Fitting a helical minibinder to a NERD domain-containing protein

The site on this NERD domain-containing protein from Blastococcus sp. TF02A-30 poses a mixed chemical problem. An alanine-rich helix offers shallow, greasy surface and a large tryptophan, with arginines around it. A binder has to cover the first while accommodating the charges. All structures and changes in binding here come from computation, not experiment.

Target sequence: MTQTTVRALTDDRVDAGASSSLRAIAAAAARVHAWAAGNEARRRTAHALRDVARTGWDVDHDVRLPGGQRIDHLVAGPSGLFLLASRAWQGVVTVDHKGATITPVHDPAAAWTARGAHRSLPATASTVVRALSTTTGGHLPPPRPVVVVWAVFPEQVTVCAGVSYVAGEHLVDWLVAQPSAHRARDE

Starting binder: MDERESRRRREVAEEMIRKIKVLLTESDVDTEKFLKELDDLLERSEDMSFEDLMDALNDLFDKMAKR

Modelled complex:
Amino acid sequence: MTQTTVRALTDDRVDAGASSSLRAIAAAAARVHAWAAGNEARRRTAHALRDVARTGWDVDHDVRLPGGQRIDHLVAGPSGLFLLASRAWQGVVTVDHKGATITPVHDPAAAWTARGAHRSLPATASTVVRALSTTTGGHLPPPRPVVVVWAVFPEQVTVCAGVSYVAGEHLVDWLVAQPSAHRARDE
Amino acid sequence: MDERESRRRREVAEEMIRKIKVLLTESDVDTEKFLKELDDLLERSEDMSFEDLMDALNDLFDKMAKR
């Protein structure tokens, strides 16, 4: 009885409240900084993709679908069609079923989880499949949603919820290493 | 080009952070709920003007500060 009420501890509450406010401010700032870094992330990915564009891959940036959805980068080559979203985060990134968790190097207690791509990218991929079904006679595999991670990402590649999270420095090597979309037909 | 948009985006971010610091320091706000609402707003923000984004953020602040 008294233990439940004591969780709102008067003196410790003041110290915990100040610490909690500082952590919330840091967590909010991290989110806003990631949002602000989005244009730079897209530019870094676009620059990296020049290497595959020179080898005959089709690369388009800032693609707008009829329903108003935006795709940061649309990439097509022998390995298939890829829908890329660029993210720049400050910290060490790990990925699981909840999303991408960013742990700041100098303040691990301010870790936070970016959740958006787990749902939004697969939904966009479905829209692209419908848009392409009337214009292609080819047997291309379904579009693959990819998050390009410009951050410390020790796993370098993680697949979760049907979304591939790929370190930006590894992106081009990863793209060309994917199995050919036409391999089954050529056998 | 993208340089002017990137500079404006960083300016907006600085203003957002300043306002958030004031809210969380000076108000008794449910911080977990605020962070969830902020996540939702920032996810929608790519389809908004910066003016609409700031208006939506101010509305969120008014909503959260009344508690």

Edits always refer to the binder, whose first helix spans the edited positions 5 to 24 and whose second spans 31 to 47. Each design is built on, and compared with, the best design so far.

1. What do S6H, M16I, I17T and D39Y do? S6 hydrogen-bonds to target R43, M16 and I17 lie against target V32, and D39 pairs with target R31. Result: The set is predicted to impair binding greatly. Y39 rests on target A28 and R31 without the salt bridge, H6 gives up the hydrogen bond, and T17 only grazes the helix. Weaker pairing and packing probably both contribute.

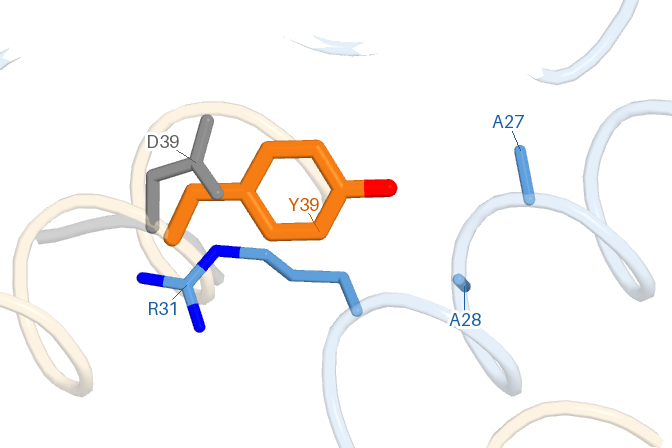
D39Y beside target A27, A28 and R31, with the old side chain gray, the new one orange and target residues blue. Dashes in these pictures mark polar contacts in a single prediction; a bond that most other predictions lack is treated as absent in the text.

2. How do R9V, F34V and E46D fare? R9 hydrogen-bonds to the backbone of target W35, F34 grazes target A28, and E46 pairs with target R70. Result: They are computed to be unfavorable. V9 still touches W35 but loses the bond. D46 pairs with target R42 and R70, yet sits near target D72, where repulsion may add a cost.

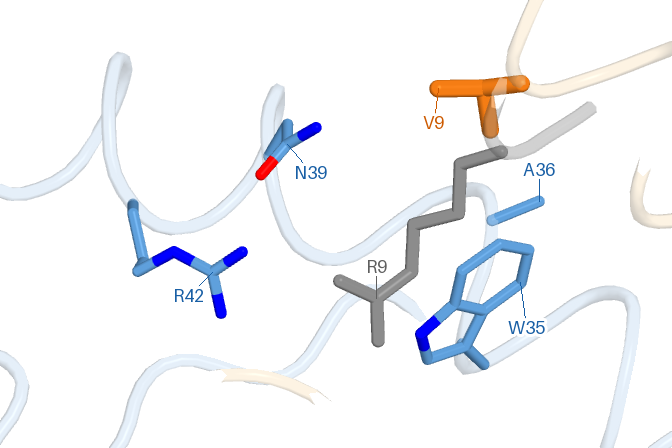
R9V with target W35, A36, N39 and R42.

3. What about D2Y, R9I, T31I and L38K? D2 brushes target R43 and R9 bonds to target W35; T31 touches target A24, and L38 target A28 and R31. Result: Binding is predicted to be severely impaired, and no reliable pose emerges. Placing lysine near R31 is one plausible cause.

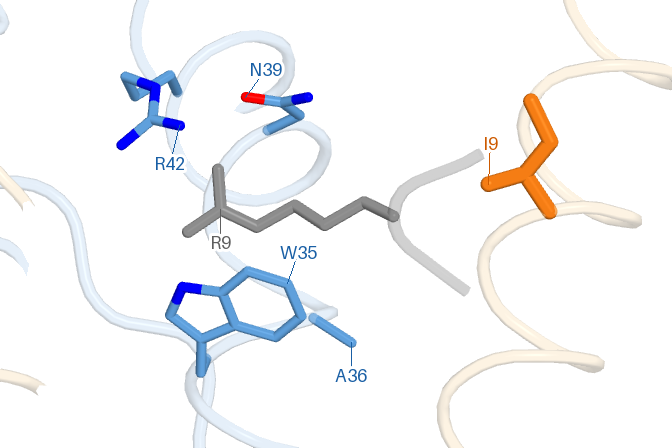
R9I overlaid on the earlier pose, with target W35, A36, N39 and R42.

4. What follows from D39W, L42M and S45W? D39 pairs with target R31, L42 nestles against target R31, V32 and W35, and S45 hydrogen-bonds to W35. Result: The combination is computed to be highly unfavorable. The pose is uncertain, but two added tryptophans may crowd this face.

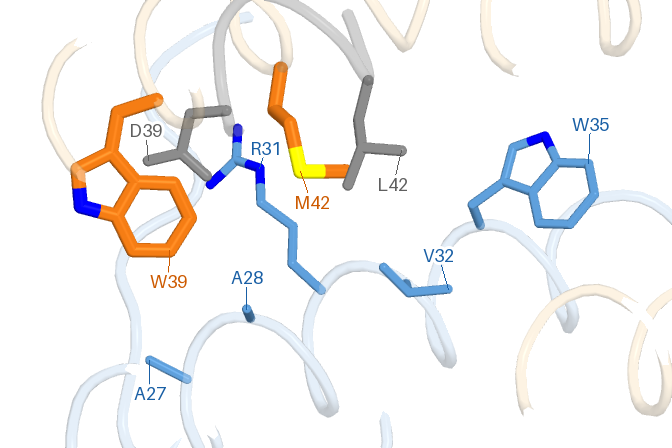
L42M and D39W near target A28, R31, V32 and W35.

5. How does the binder respond to R10Y and S45A? R10 forms a salt bridge with target E40, and S45 bonds to target W35. Result: The pair is predicted to improve binding and is carried forward. Y10 lies on target A36, and A45 against W35. Nonpolar contact seems to repay the lost polar interactions, which compete with water.

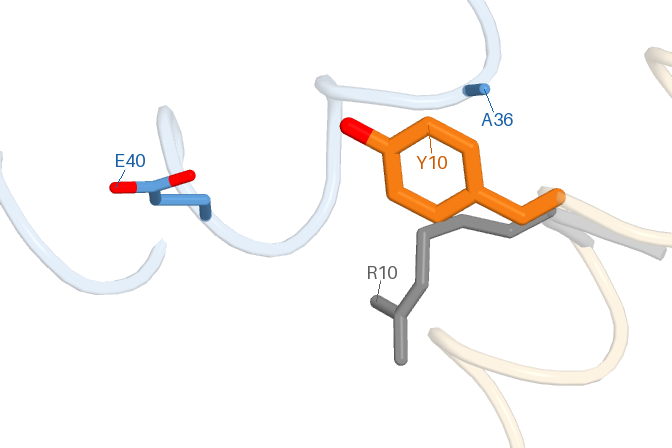
R10Y with target A36 and E40.

6. What comes of E5V, V12R, A13F and D47E? V12 rests on target W35. E5 skims target N39, A13 target V32, W35 and A36, and D47 target G68 and R70. Result: These edits are predicted to impair binding sharply, leaving the placement unresolved. Added bulk and charge where the helices meet may be responsible.

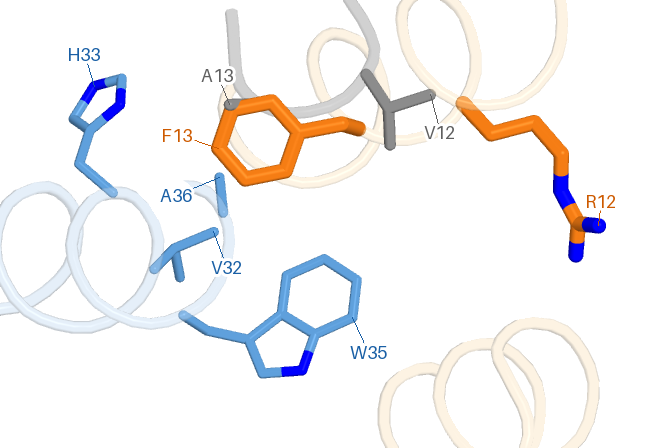
A13F and V12R near target V32, H33, W35 and A36.

7. How do R9Q, K21T, L24F and D47S compare? R9 bonds to target W35, K21 and L24 cover target I25, and D47 lies near target R70. Result: The group is computed to be unfavorable. Q9 keeps the backbone bond and adds one to target N39, while S47 meets target Q69. T21 largely leaves I25, perhaps offsetting those gains; F24 keeps the leucine's partners.

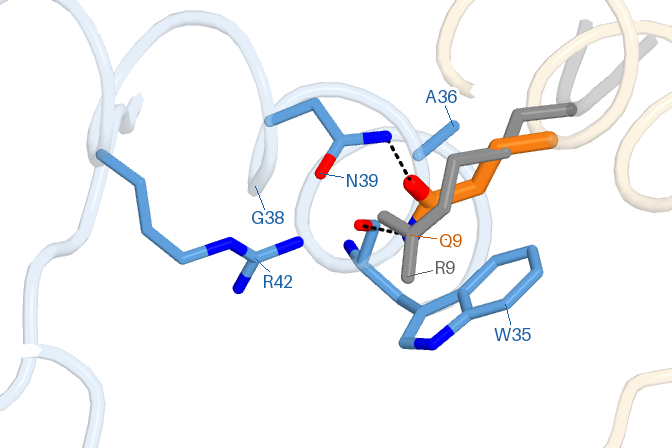
R9Q with target W35, A36, G38, N39 and R42.

8. What happens with A13G, K36D, E46F and D47S? A13 grazes target V32 and W35, K36 has no lasting partner, E46 pairs with target R42 and R70, and D47 brushes R70. Result: Binding is predicted to improve, and the edits are kept. D36 pairs with target R115, F46 lies against target W35 and R87, and S47 bonds to the R70 backbone. Together these apparently outweigh the lost salt bridges, including binder D39's to target R31.

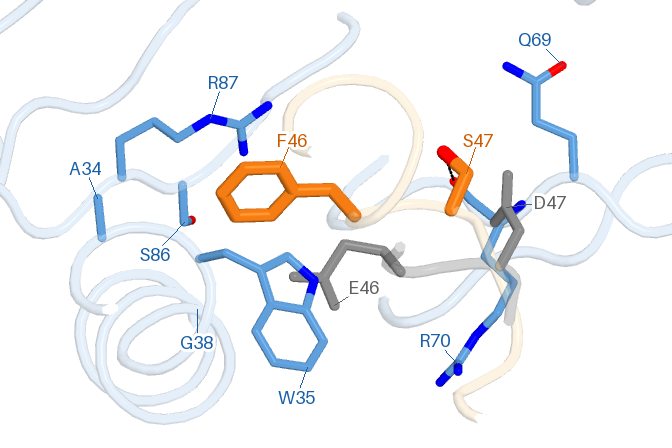
E46F and D47S with target W35, Q69, R70 and R87.

9. What do V12I, G13I and F34V bring? V12 sits on target W35, while G13 lightly touches target V32 and W35, and F34 target A28. Result: They are computed to be strongly unfavorable. I13 reaches target V32 and A36, but I12 leaves W35, and binder S6 and R9 lose their hydrogen bonds. Bulk at 13 may wedge the helices apart.

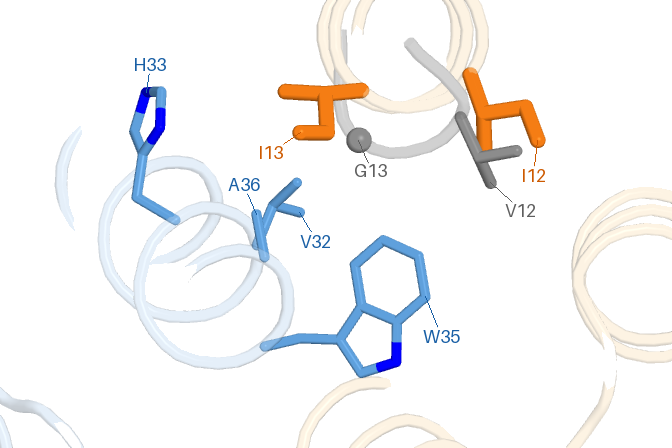
G13I and V12I with target V32, H33, W35 and A36.

10. Where do E14N, L24M, D39V and L42I lead? E14 skims target H33, L24 covers target A24 and I25, D39 bonds to the target R115 backbone, and L42 contacts target V32 and W35. Result: The design is predicted to impair binding heavily, with no dependable pose. Valine cannot replace D39's bond, and isoleucine's branching may fit poorly at 42.

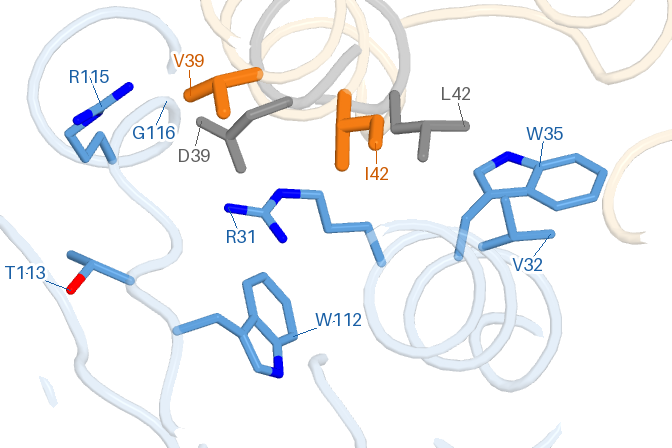
D39V and L42I overlaid on the earlier pose, with target R31, V32, W35 and R115.

11. What is the effect of R9K, K21F, F46Y and F50W? R9, F46 and F50 all touch target W35, and K21 touches target I25. Result: Predicted binding is essentially unchanged, and the edits are not kept. Those contacts survive, which may explain the tolerance; a new bond from Y46 to the target A34 backbone brings no evident net gain.

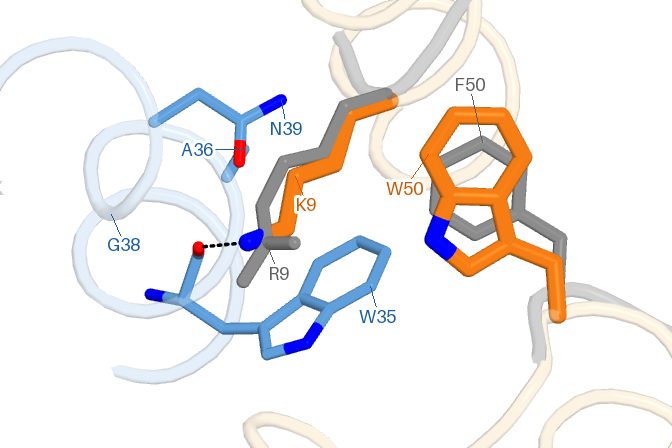
R9K and F50W with target W35, A36, G38 and N39.

12. How do S6Y, L35F, E43R and F50Y perform? S6 bonds to target R43, L35 lies over target A27, A28 and R31, E43 pairs with target R87, and F50 touches target W35. Result: The computed effect is very unfavorable, and the pose is doubtful. Reversing the charge opposite R87 is a likely contributor.

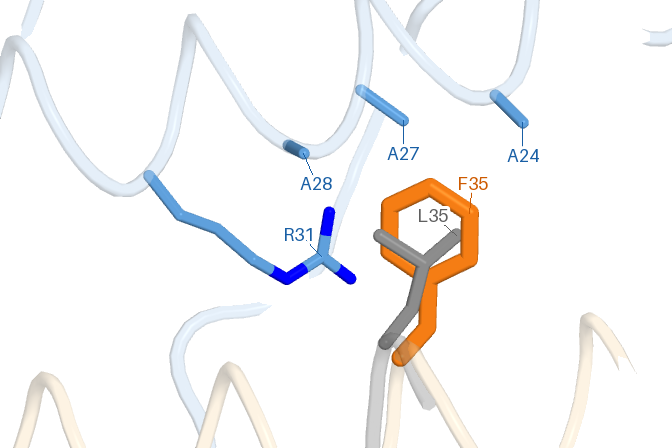
L35F overlaid on the earlier pose, with target A24, A27, A28 and R31.

13. What about L42A, E43M and F46Q? L42 and F46 flank target W35, while E43 pairs with target R87 and bonds to target S120. Result: They are predicted to impair binding substantially. A42 scarcely reaches W35, Q46 abandons it for target R42 and R70, and M43 keeps only packing. Uncovering the tryptophan and losing the salt bridge probably both matter.

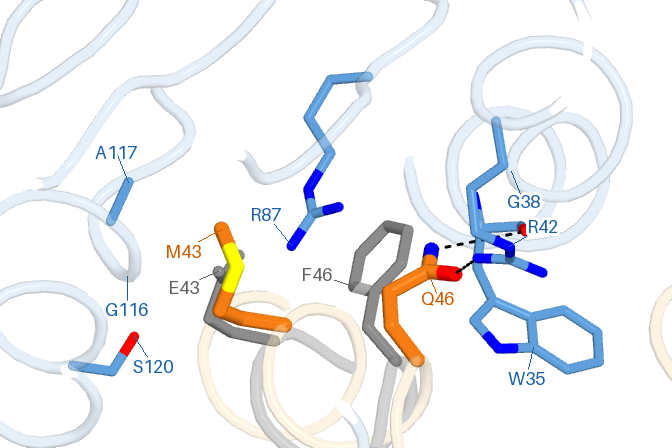
F46Q and E43M with target W35, R42, R87 and S120.

14. What do R9N and L35D change? R9 bonds to the target W35 backbone, and L35 covers target A27, A28 and R31. Result: The pair is computed to be about neutral and is set aside. N9 loses the bond, but D35 pairs with target R31 and R115, so gains and losses may cancel.

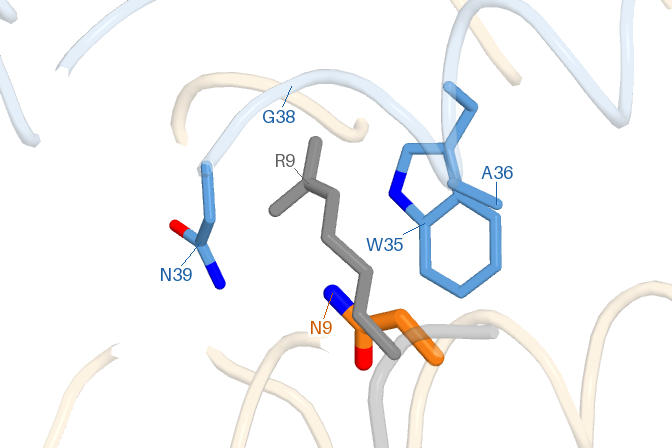
R9N with target W35, A36, G38 and N39.

15. How do S6T, R9Q and S49T fare? S6 bonds to target R43, R9 bonds to target W35, and the loop residue S49 has no steady partner. Result: The trio is computed to be favorable and becomes the best design so far. T6 settles against target N39 and E40, Q9 bonds to both W35 and N39, and T49 stays free. A snugger fit here is the likely reason, though design 7 shows that Q9 guarantees no gain.

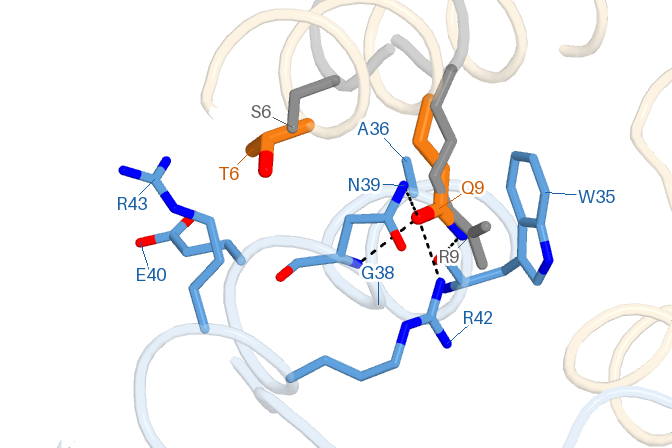
R9Q and S6T with target W35, N39, E40 and R43.

16. What follows from L38N, E43N and F46E? L38 touches target A28, E43 pairs with target R87, and F46 lies against target W35 and R87. Result: The edits are predicted to impair binding drastically, and no trustworthy pose is found. Losing nonpolar cover along with E43's charge could explain it.

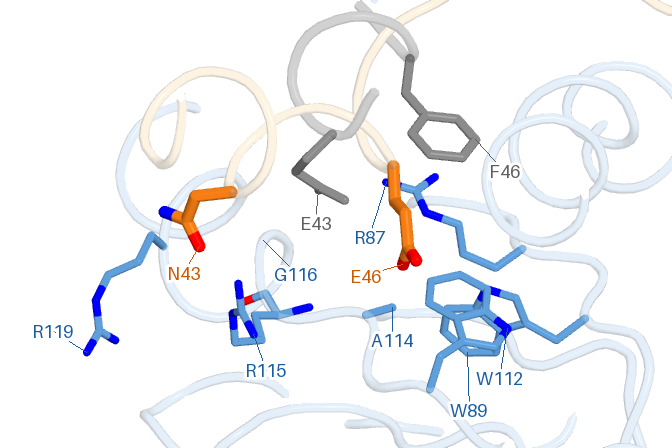
F46E and E43N overlaid on the earlier pose, with target R87, W89, R115 and G116.

17. What do Q9M, L38M and E43Q do? Q9 bonds to target W35 and N39, L38 touches target A28, and E43 engages target R87 and S120. Result: They are computed to be highly unfavorable. M38 keeps its contact, but M9 loses the hydrogen bonds and Q43 the salt bridge, suggesting that similar size cannot replace the right polar group.

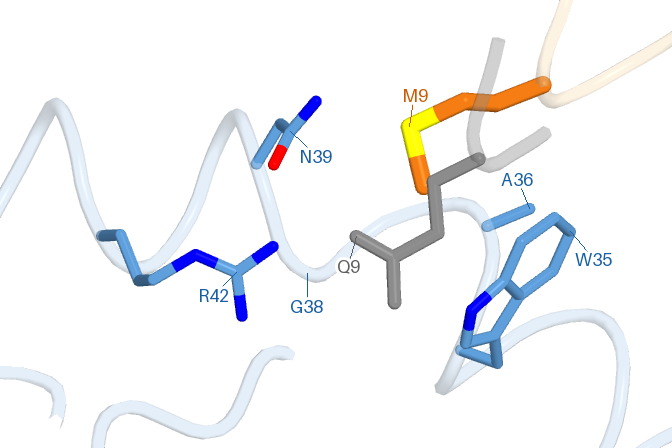
Q9M with target W35, A36, G38, N39 and R42.

Design 15 is the best overall, predicted to bind far better than the start, with a confidently modelled interface. It carries S6T, R9Q, R10Y, A13G, K36D, S45A, E46F, D47S and S49T.

Final binder: MDERETRRQYEVGEEMIRKIKVLLTESDVDTEKFLDELDDLLERAFSMTFEDLMDALNDLFDKMAKR

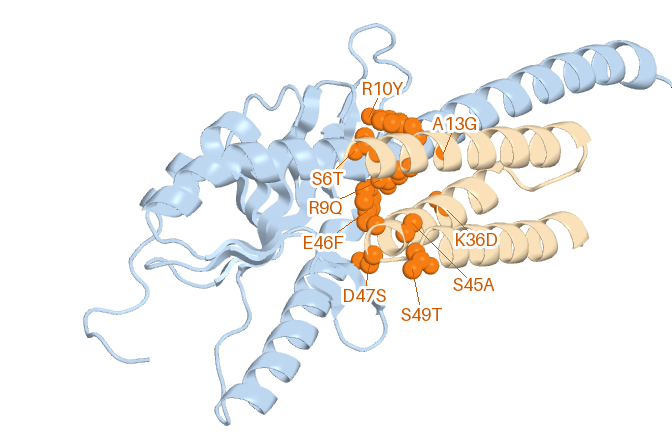
The final complex, with the target pale blue, the binder pale orange and side chains that differ from the start as orange spheres.

Because edits come in groups, individual preferences remain inferences. The predictions favor a nonpolar enclosure for target W35, built from binder V12, M16, L42, A45, F50, L53 and an aromatic ring at 46. Binder I17, I20 and L24 continue that cover along the target helix, and Y10 caps target A36. Around this core they favor glutamine at 9 for target W35 and N39, serine at 47 for the target R70 backbone, and acids at 36, 39 and 43 facing target R115, R31 and R87.

The predictions argue against bulk at binder positions 6 and 13, nonpolar residues at 9, replacing L42 or L38, and removing the acid at 39 or 43. Each of these appears only in designs computed to be unfavorable.